# Nanobody substitutions against a HotDog ACOT-type protein

The target was a HotDog ACOT-type domain-containing protein from Chromatiaceae.

Target sequence: MSDRPTDQPTVQPSDQPSDHPSPIDQPLTASPEKLHAWQLALRVFAAPADTNPYGDIFGGWLLSQADIAAATVAVARAQGRVATVAIQSFQFLAPVQVGDLVDLYARLQASGKRSVTVDVSIWARRASKPGQTREVAQGRLVFVAVDAEGKSRRLPPLADAPIDPLAEPL

Starting nanobody, numbered sequentially along the chain: QVQLVESGGGLVQAGGSLRLSCAASGSTVSTLNVGWYRQAPGKERELVAAILGFSGATYYADSVKGRFTISRDNAKNTVYLQMNSLKPEDTAVYYCAAGFSFSGTLYWGQGTQVTVSS

This is the structural model for those sequences.
């Protein structure tokens, strides 16, 4: 079951009090329960510096932002360095326009012995219509945990943290 | 300023192969996210393949998976698109585009024509 647009609420900074008020110094090593929940991993404007595109932004830029956003979750799970090994799937659902505010949500999907799979859900809103957001892309990226020399390493165990019951597969 | 020059387009029979090149200057290609796009007459420009900067991870559109391969040669500062088993529906102008992960700016090449005859 994919993360369909209807699972993602309209994103406004003030609309999600249970998810919004977090400690300012919350580290990338957030708890395992938080990693399986959708997190706002990255917020960016779609703002190219040059004004001369006919303006068909943007598979490559969204892929690069998705990689960054997913990596924040993968780093927290791996408690250290990761390398992207695959974009397992990526779907472009709606166009992004210059000036859109783009929110990239990410969550831990699964872990192997050395690998971390991360889902992304990407939403855009027009600056002129702040209550109107839509999902513009979704994807799944795979990372491998690496050591300081760049060689693959085992993931640390999830300590005795319980399995997130909201991530129960259907 | 990043500049991109495509080459390698041409006329080829269906089932044939071409390799497109995107030579970059103004930045090292290993720090860029590079994508190949195509635009057939009267159609929207579509992303065909991409290679992400530091990670080197690749993406392919479903229409080209298994037939096209994107790669880069850091010594030549060039990204390639190897196109095999070409079909008439692959006929388009092919553009490379590049950008940094920290910026929404894309730098585009001028395009190179690929024509696949049946």
């Amino acid at each position: 079951m994919s993360d369909r647009p209807t699972d993602q609420p309209t994103v406004q900074p003030s609309d999600q009090p249970s998810d919004h008020p977090s400690p300012i110094d919350q580290p990338l090593t957030a708890s395992p329960e938080k990693l399986h929940a959708w997190q706002l991993a990255l917020r960016v404007f779609a703002a190219p510096a040059d004004t001369n595109p006919y303006g068909d932004i943007f598979g490559g830029w969204l892929l690069s932002q998705a990689d960054i956003a997913a990596a924040t979750v993968a780093v927290a799970r791996a408690q250290g360095r990761v390398a992207t090994v695959a974009i397992q799937s990526f779907q472009f659902l709606a166009p992004v326009q210059v000036g859109d505010l783009v929110d990239l949500y990410a969550r831990l999907q699964a872990s192997g012995k050395r690998s971390v799979t991360v889902d992304v859900s990407i939403w855009a809103r027009r600056a002129s219509k702040p209550g109107q957001t839509r999902e513009v892309a979704q994807g799944r990226l795979v990372f491998v945990a690496v050591d300081a020399e760049g060689k693959s390493r085992r993931l640390p165990p999830l300590a005795d943290a319980p399995i997130d019951p909201l991530a129960e597969p259907l | 300023q990043v500049q991109l020059v495509e080459s390698g387009g041409g006329l080829v029979q269906a089932g044939g192969s071409l390799r497109l090149s995107c030579a970059a200057s103004g930045s090292t290609v290993s720090t860029l996210n590079v994508g190949w796009y195509r635009q057939a007459p009267g159609k929207e420009r579509e992303l065909v393949a991409a290679i992400l900067g530091f990670s080197g991870a690749t993406y392919y559109a479903d229409s080209v998976k298994g037939r096209f391969t994107i790669s880069r040669d850091n010594a030549k500062n060039t990204v390639y698109l190897q196109m095999n088993s070409l079909k008439p529906e692959d006929t388009a102008v092919y553009y490379c585009a590049a950008g940094f992960s920290f910026s929404g700016t894309l730098y585009w090449g001028q395009g190179t024509q690929v024509t696949v005859s049946s």

Every structure and binding outcome here comes from prediction, and nothing was measured.

## Design 1: S103M and G104I

In CDR3, Ser103 hydrogen-bonded through its backbone to the target's Trp61, while Gly104 grazed that residue, Ala47 and Phe58. Replacing both with larger hydrophobic residues was predicted to weaken binding greatly. No reliable pose emerged, so the cause was unclear, and the starting nanobody remained the incumbent, the best design so far.

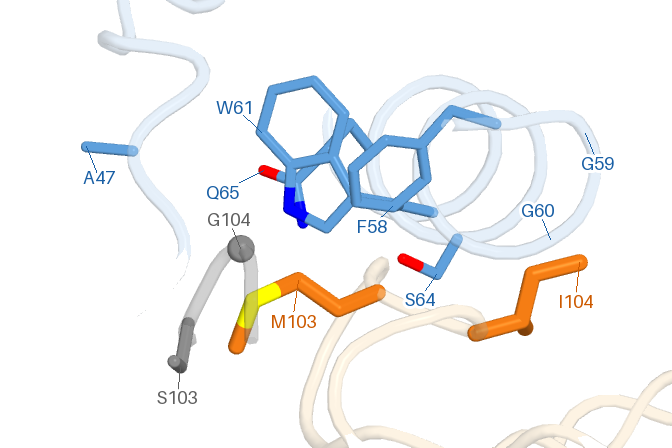
S103M and G104I overlaid on the earlier pose, with old side chains in gray, new ones in orange and target residues, including Ala47, Phe58 and Trp61, in blue. Throughout, dashed lines are the polar contacts of just the one model drawn; the text goes by what most predictions agree on, which may be fewer bonds.

## Design 2: G104S and T105V

Gly104 became serine, and neighboring Thr105, which rested on the target's Ala49, became valine. Predicted binding weakened sharply, and the model could not place the nanobody with confidence. Valine keeps threonine's shape but lacks its hydroxyl, which may have mattered beside this target loop.

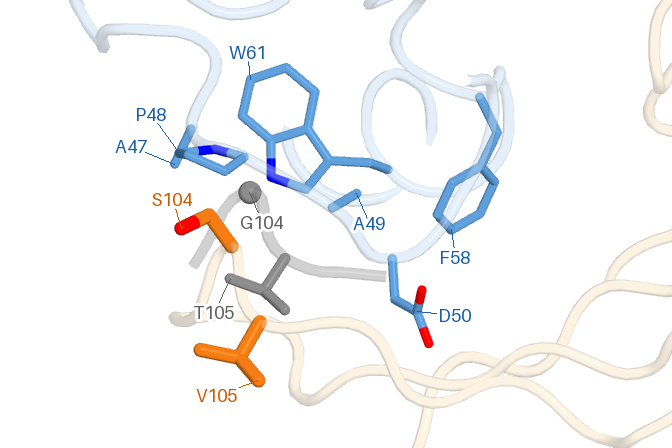
G104S and T105V near the target's Ala47, Ala49, Asp50 and Trp61.

## Design 3: N33S and A57L

Asn33 in CDR1 lay against the target's Ser64 and hydrogen-bonded to it, while Ala57 in CDR2 touched Thr84 on a target strand. The pair was predicted to weaken binding severely, leaving no dependable pose. Serine may have been too short to reach Ser64, or leucine too large beside the strand.

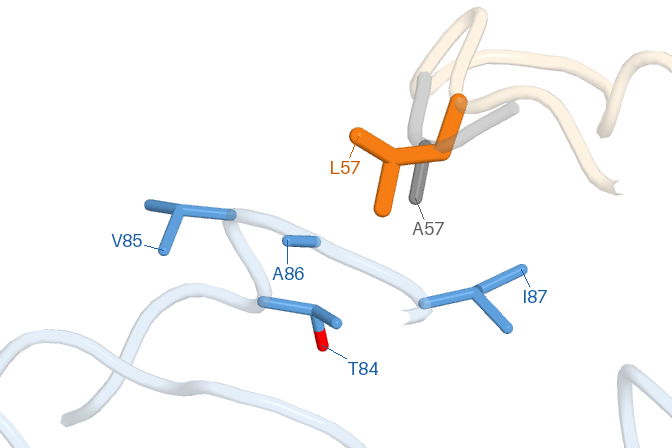
A57L beside the target's Thr84, Ala86 and Ile87.

## Design 4: L52V and L106R

Leu52 in CDR2 sat against Leu63, Ser64 and Asp67 of the target's helix, and Leu106 in CDR3 brushed the target's Phe58. This design was predicted to bind far more weakly. Its pose was uncertain, but valine plausibly covered less of the helix, while arginine put a charge where a nonpolar side chain had been.

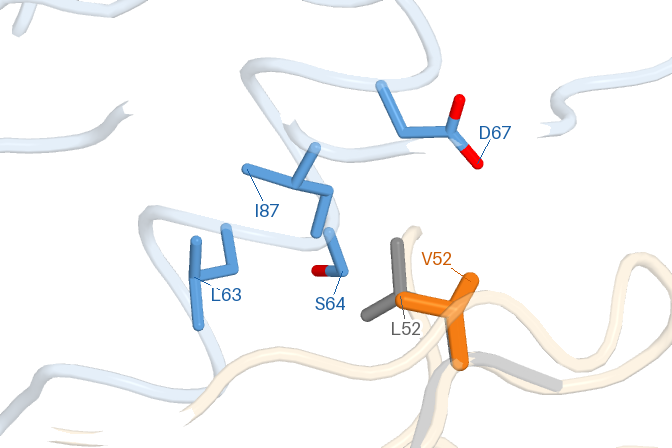
L52V overlaid on the earlier pose, by the target's Leu63, Ser64 and Asp67.

## Design 5: S101M and L106W

Both substitutions enlarged CDR3 residues. The backbone of Ser101 hydrogen-bonded to the target's Gln65, and Leu106 only skimmed Phe58. The change was predicted to weaken binding, and gave no trustworthy pose. Either side chain might have crowded the loop against the target.

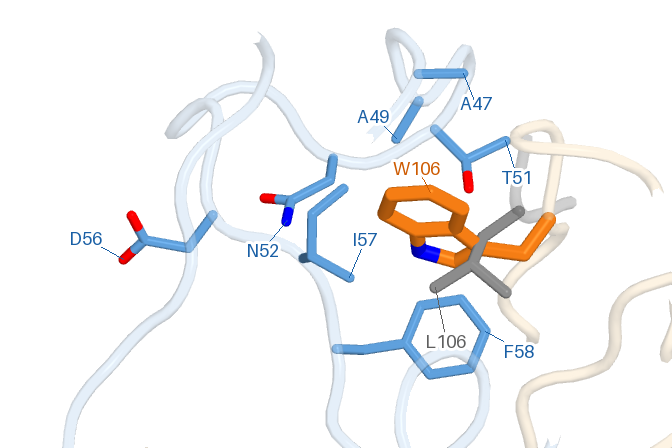
L106W near the target's Ala49, Thr51 and Phe58.

## Design 6: A97V and G104Y

Ala97, at the base of CDR3, had no persistent target contact, and Gly104 just reached the target's Ala47, Phe58 and Trp61. Together the substitutions were predicted to strengthen binding, and this design became the incumbent.

Val97 now met the target's Phe58. Tyr104 lay across Phe45, Ala46, Ala47 and Trp61 and hydrogen-bonded to the Phe45 backbone. The nanobody's framework Tyr37 also reached Phe58 and moved its hydrogen bond from the backbone of the target's Gly60 to that of Gly59, while Ser101 gained one to the target's Ser64. Filling unused space around Phe58 and Trp61 probably helped, though neither substitution was tested alone.

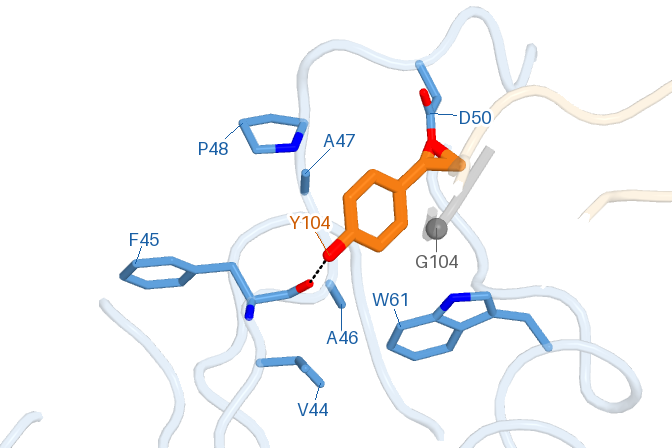
G104Y beside the target's Phe45, Ala46, Ala47 and Trp61.

## Design 7: T58I and Y59W

In CDR2, Thr58 made glancing contact with the target's Ile87, and Tyr59 rested on its Leu63, Phe90 and Phe92. Predicted binding strengthened, and both substitutions were carried forward.

Ile58 remained peripheral. Trp59 kept the tyrosine's contacts and added Ile87 and a hydrogen bond to the Phe90 backbone. That made it the likelier contributor, since an indole offers both a broad face for a hydrophobic patch and an NH for an exposed strand carbonyl.

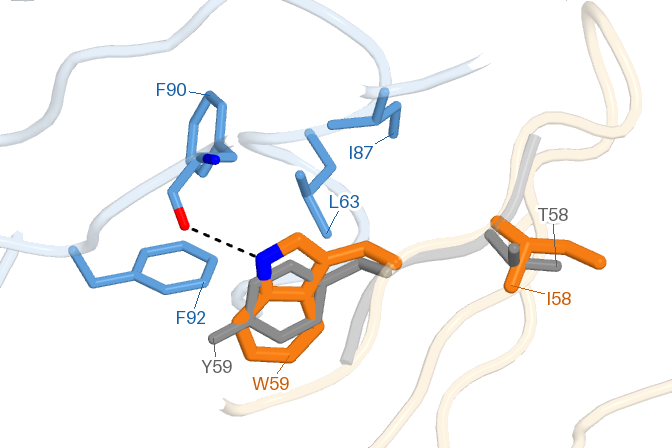
T58I and Y59W by the target's Leu63, Ile87, Phe90 and Phe92.

## Design 8: L52I and S101N

Leu52 covered the target's Leu63, Ser64 and Asp67. Ser101 hydrogen-bonded to Ser64 and, through its backbone, to Trp61 and Gln65. These chemically modest substitutions were predicted to weaken binding greatly.

Ile52 no longer touched Asp67, and Asn101 lost the Trp61 bond while keeping the others. The helix seemed to demand a close fit, which earlier branching at 52 or extra length at 101 could spoil.

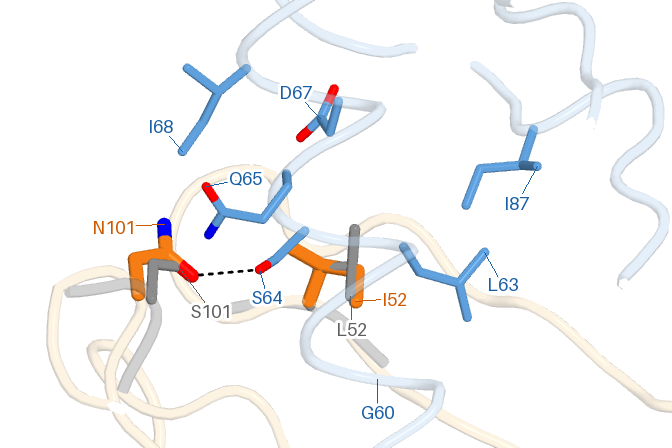
L52I and S101N against the target's Leu63, Ser64, Gln65 and Asp67.

## Design 9: F100G and Y104R

This design removed two aromatic rings from CDR3. Phe100 scarcely touched the target's Trp61, whereas Tyr104 spread over Phe45, Ala46, Ala47 and Trp61 and bonded to the Phe45 backbone. The pair was predicted to strengthen binding, and the design became the incumbent.

Gly100 still only grazed Trp61, and Arg104 retained just Ala47, so these contacts did not explain the gain. Glycine may have let the loop settle more comfortably, and the tyrosine's contacts were apparently dispensable.

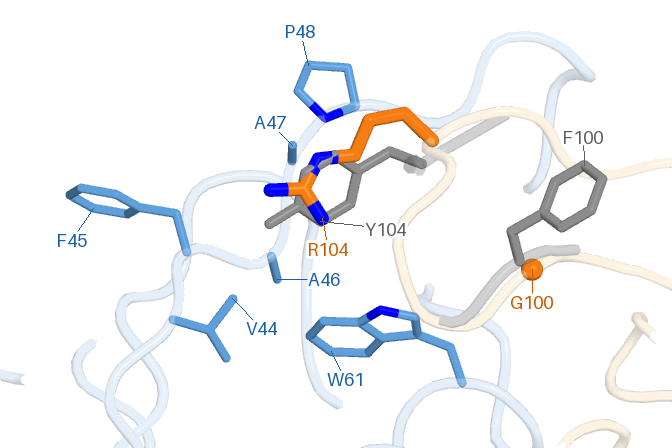
F100G and Y104R near the target's Phe45, Ala47 and Trp61.

## Design 10: L52R and R104K

Leu52, on the target's Leu63, Ser64 and Asp67, became arginine, while Arg104, on Ala47, became lysine. Binding was predicted to be far weaker, and no convincing pose was found. Although arginine could in principle pair with Asp67, burying its charge beside Leu63 may have cost more. The lysine could also have contributed.

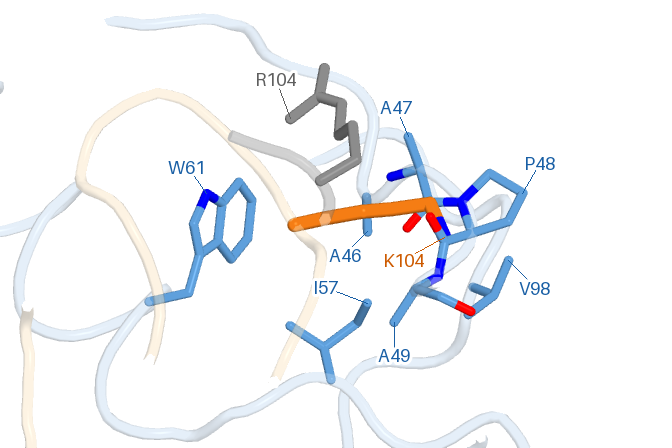
R104K overlaid on the earlier pose, near the target's Ala47, Pro48 and Trp61.

## Design 11: N33E and L52G

Both positions faced the target's helix, where Asn33 hydrogen-bonded to Ser64 and Leu52 covered Leu63, Ser64 and Asp67. The substitutions were predicted to weaken binding drastically, and the pose became unreliable. Glycine would leave a cavity, and glutamate would trade a neutral amide for a charge, so either could have been responsible.

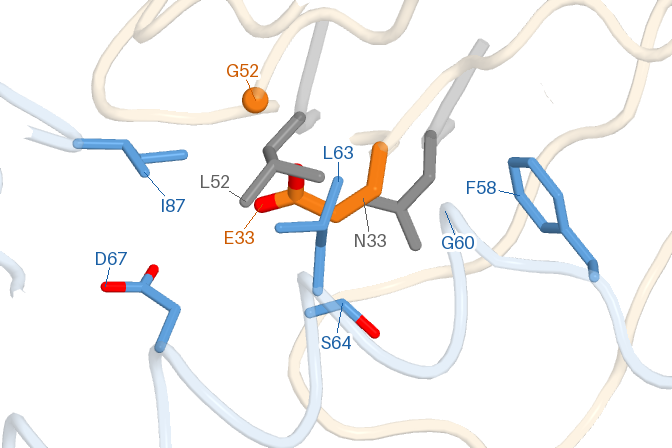
N33E and L52G facing the target's Leu63, Ser64 and Asp67.

## Design 12: A50S and L106N

Ala50 in CDR2 lightly touched the target's Leu63. Leu106 by now lay against the target's Ala49 and Phe58, with a backbone hydrogen bond to Thr51. Predicted binding weakened steeply, with no secure pose. Both substitutions put polar groups beside hydrophobic surface, where they probably could not repay the cost of shedding water.

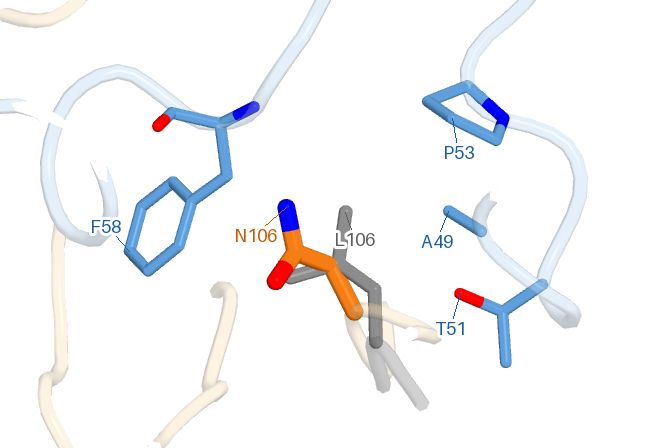
L106N overlaid on the earlier pose, beside the target's Ala49, Thr51 and Phe58.

## Design 13: G35K and G100D

Gly35 in CDR1 and Gly100 in CDR3 were in faint contact with the target's Phe58 and Trp61, respectively. Giving both charged side chains was predicted to weaken binding greatly.

Lys35 pressed on the target's Gly60, and Asp100 made no lasting contact. Tyr37 lost its hold on Phe58 and Gly59, and Trp59 its bond to Phe90. New contacts with the target's Tyr54, Ile57 and Ala71 did not compensate. The lysine probably wedged the surfaces out of register.

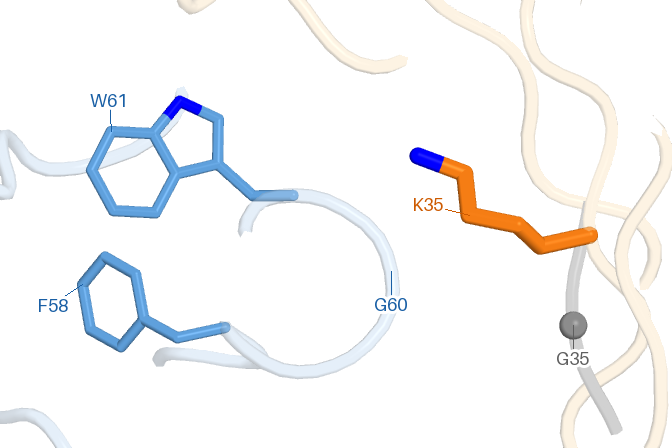
G35K by the target's Phe58, Gly60 and Trp61.

## Design 14: V34I and V97Y

Val34 in CDR1 skimmed the target's Phe58, and Val97 sat against it. Enlarging both was predicted to weaken binding severely.

The nanobody shifted, leaving Tyr97 on the target's Gly60 and Ile34 without a steady contact. Tyr37 came off Phe58, and the hydrogen bonds from Trp59 to Phe90 and Ser101 to Trp61 disappeared. The space that accommodated valine at 97 was probably too small for a ring.

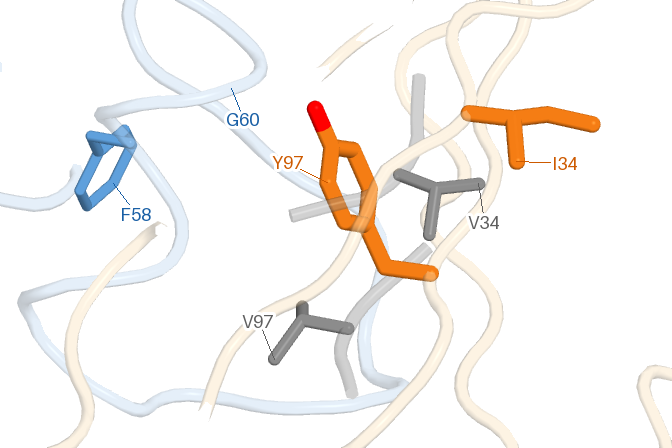
V34I and V97Y near the target's Phe58 and Gly60.

## Design 15: S55T and G99S

Ser55 in CDR2 hydrogen-bonded to the target's Asp67, while Gly99 in CDR3 brushed Phe58. Small as the additions were, they were predicted to weaken binding sharply.

Thr55 kept its bond and, along with Ala57, touched the target's Thr84. Ser99 met Phe58, but Ser101 lost its bond to Ser64. A side chain at 99 may have nudged CDR3 out of place, though the contacts hardly accounted for so large a loss.

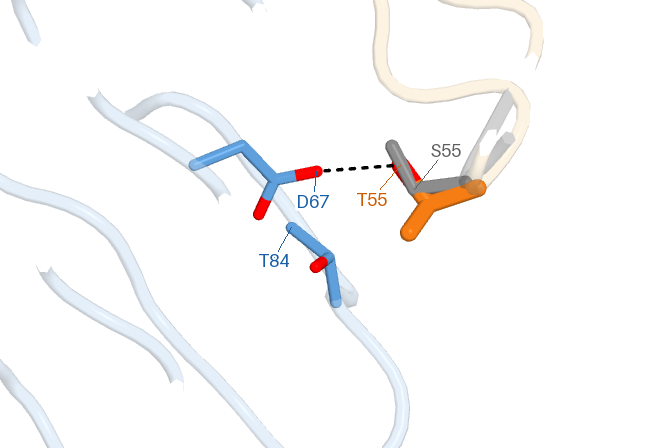
S55T beside the target's Asp67 and Thr84.

## Design 16: I58Y and G99L

Ile58 and Gly99 made only marginal contact, with the target's Ile87 and Phe58, respectively. With both enlarged, predicted binding was far weaker.

Tyr58 stayed marginal. Leu99 lodged against the target's Phe58 and Trp61, while Ser101 lost its hydrogen bonds to Trp61, Ser64 and Gln65. As in the previous design, filling position 99 seemed to pull Ser101 away from the helix.

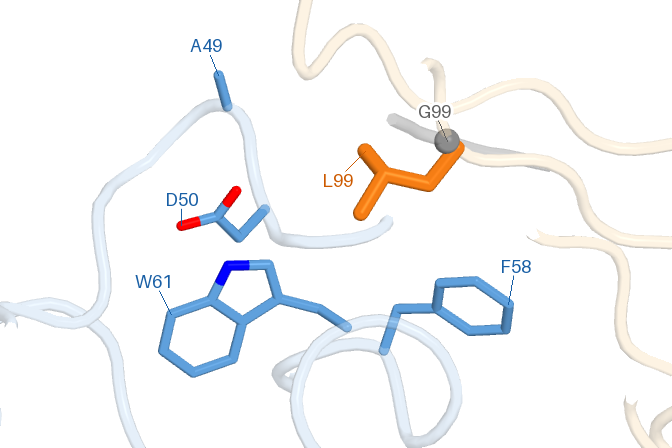
G99L against the target's Phe58 and Trp61.

## Design 17: A57S and G100T

Ala57 now rested on the target's Ile87, and Gly100 grazed Trp61. This pair was predicted to weaken binding greatly.

Ser57 touched both Thr84 and Ile87, and Thr100 stayed at the fringe of Trp61, but the nanobody's Phe102 lost contact with the target's Ile68. A branched residue at 100 may have altered the loop's path, or a hydroxyl may have suited Ile87 poorly.

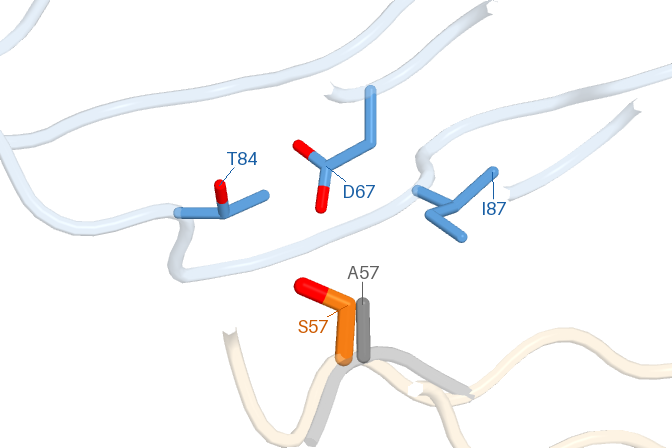
A57S near the target's Asp67, Thr84 and Ile87.

## What the target wants from a binder

Design 9 was the best overall. It carried T58I, Y59W, A97V, F100G and G104R, had a confidently modelled interface, and was predicted to bind far more strongly than the starting nanobody.

Final sequence: QVQLVESGGGLVQAGGSLRLSCAASGSTVSTLNVGWYRQAPGKERELVAAILGFSGAIWYADSVKGRFTISRDNAKNTVYLQMNSLKPEDTAVYYCVAGGSFSRTLYWGQGTQVTVSS

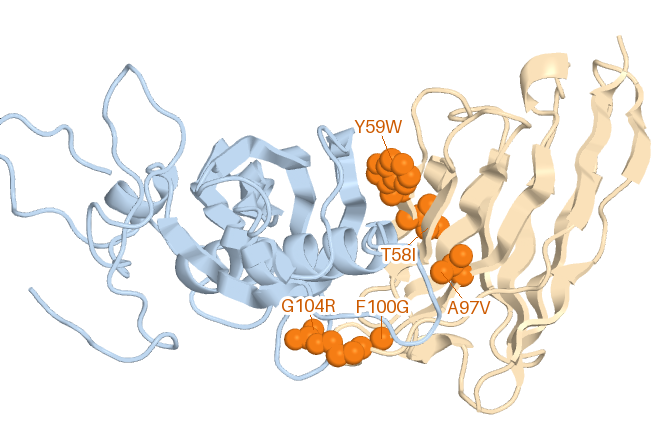
The final complex, with the target in pale blue, the nanobody in pale orange and side chains that differ from the start as orange spheres.

The predictions favored fitted hydrophobic cover in two places. On the patch formed by the target's Leu63, Ile87, Phe90 and Phe92, they favored Trp59, supported by Leu47, Leu52 and Ala57. Around the target's Phe58, they favored Tyr37, a compact Val97 and Leu106.

Along the helix, the favored partners were mostly small and polar: Asn33 and Ser101 for the target's Ser64, Ser55 for Asp67, and the Ser101 backbone for Trp61 and Gln65, with Phe102 covering Ile68. Elsewhere, Thr105 and Asp62 hydrogen-bonded to the target's Asp50 and Gln91, respectively. Position 104 could take tyrosine or arginine.

Because substitutions came in pairs, individual preferences remain inferences. Still, the predictions argued against replacing Asn33, Leu52, Ser101 or Leu106, placing a ring at 97, or adding side chains to the glycines at 35, 99 and 100. They favored added bulk only where the existing hydrogen bonds could largely be preserved.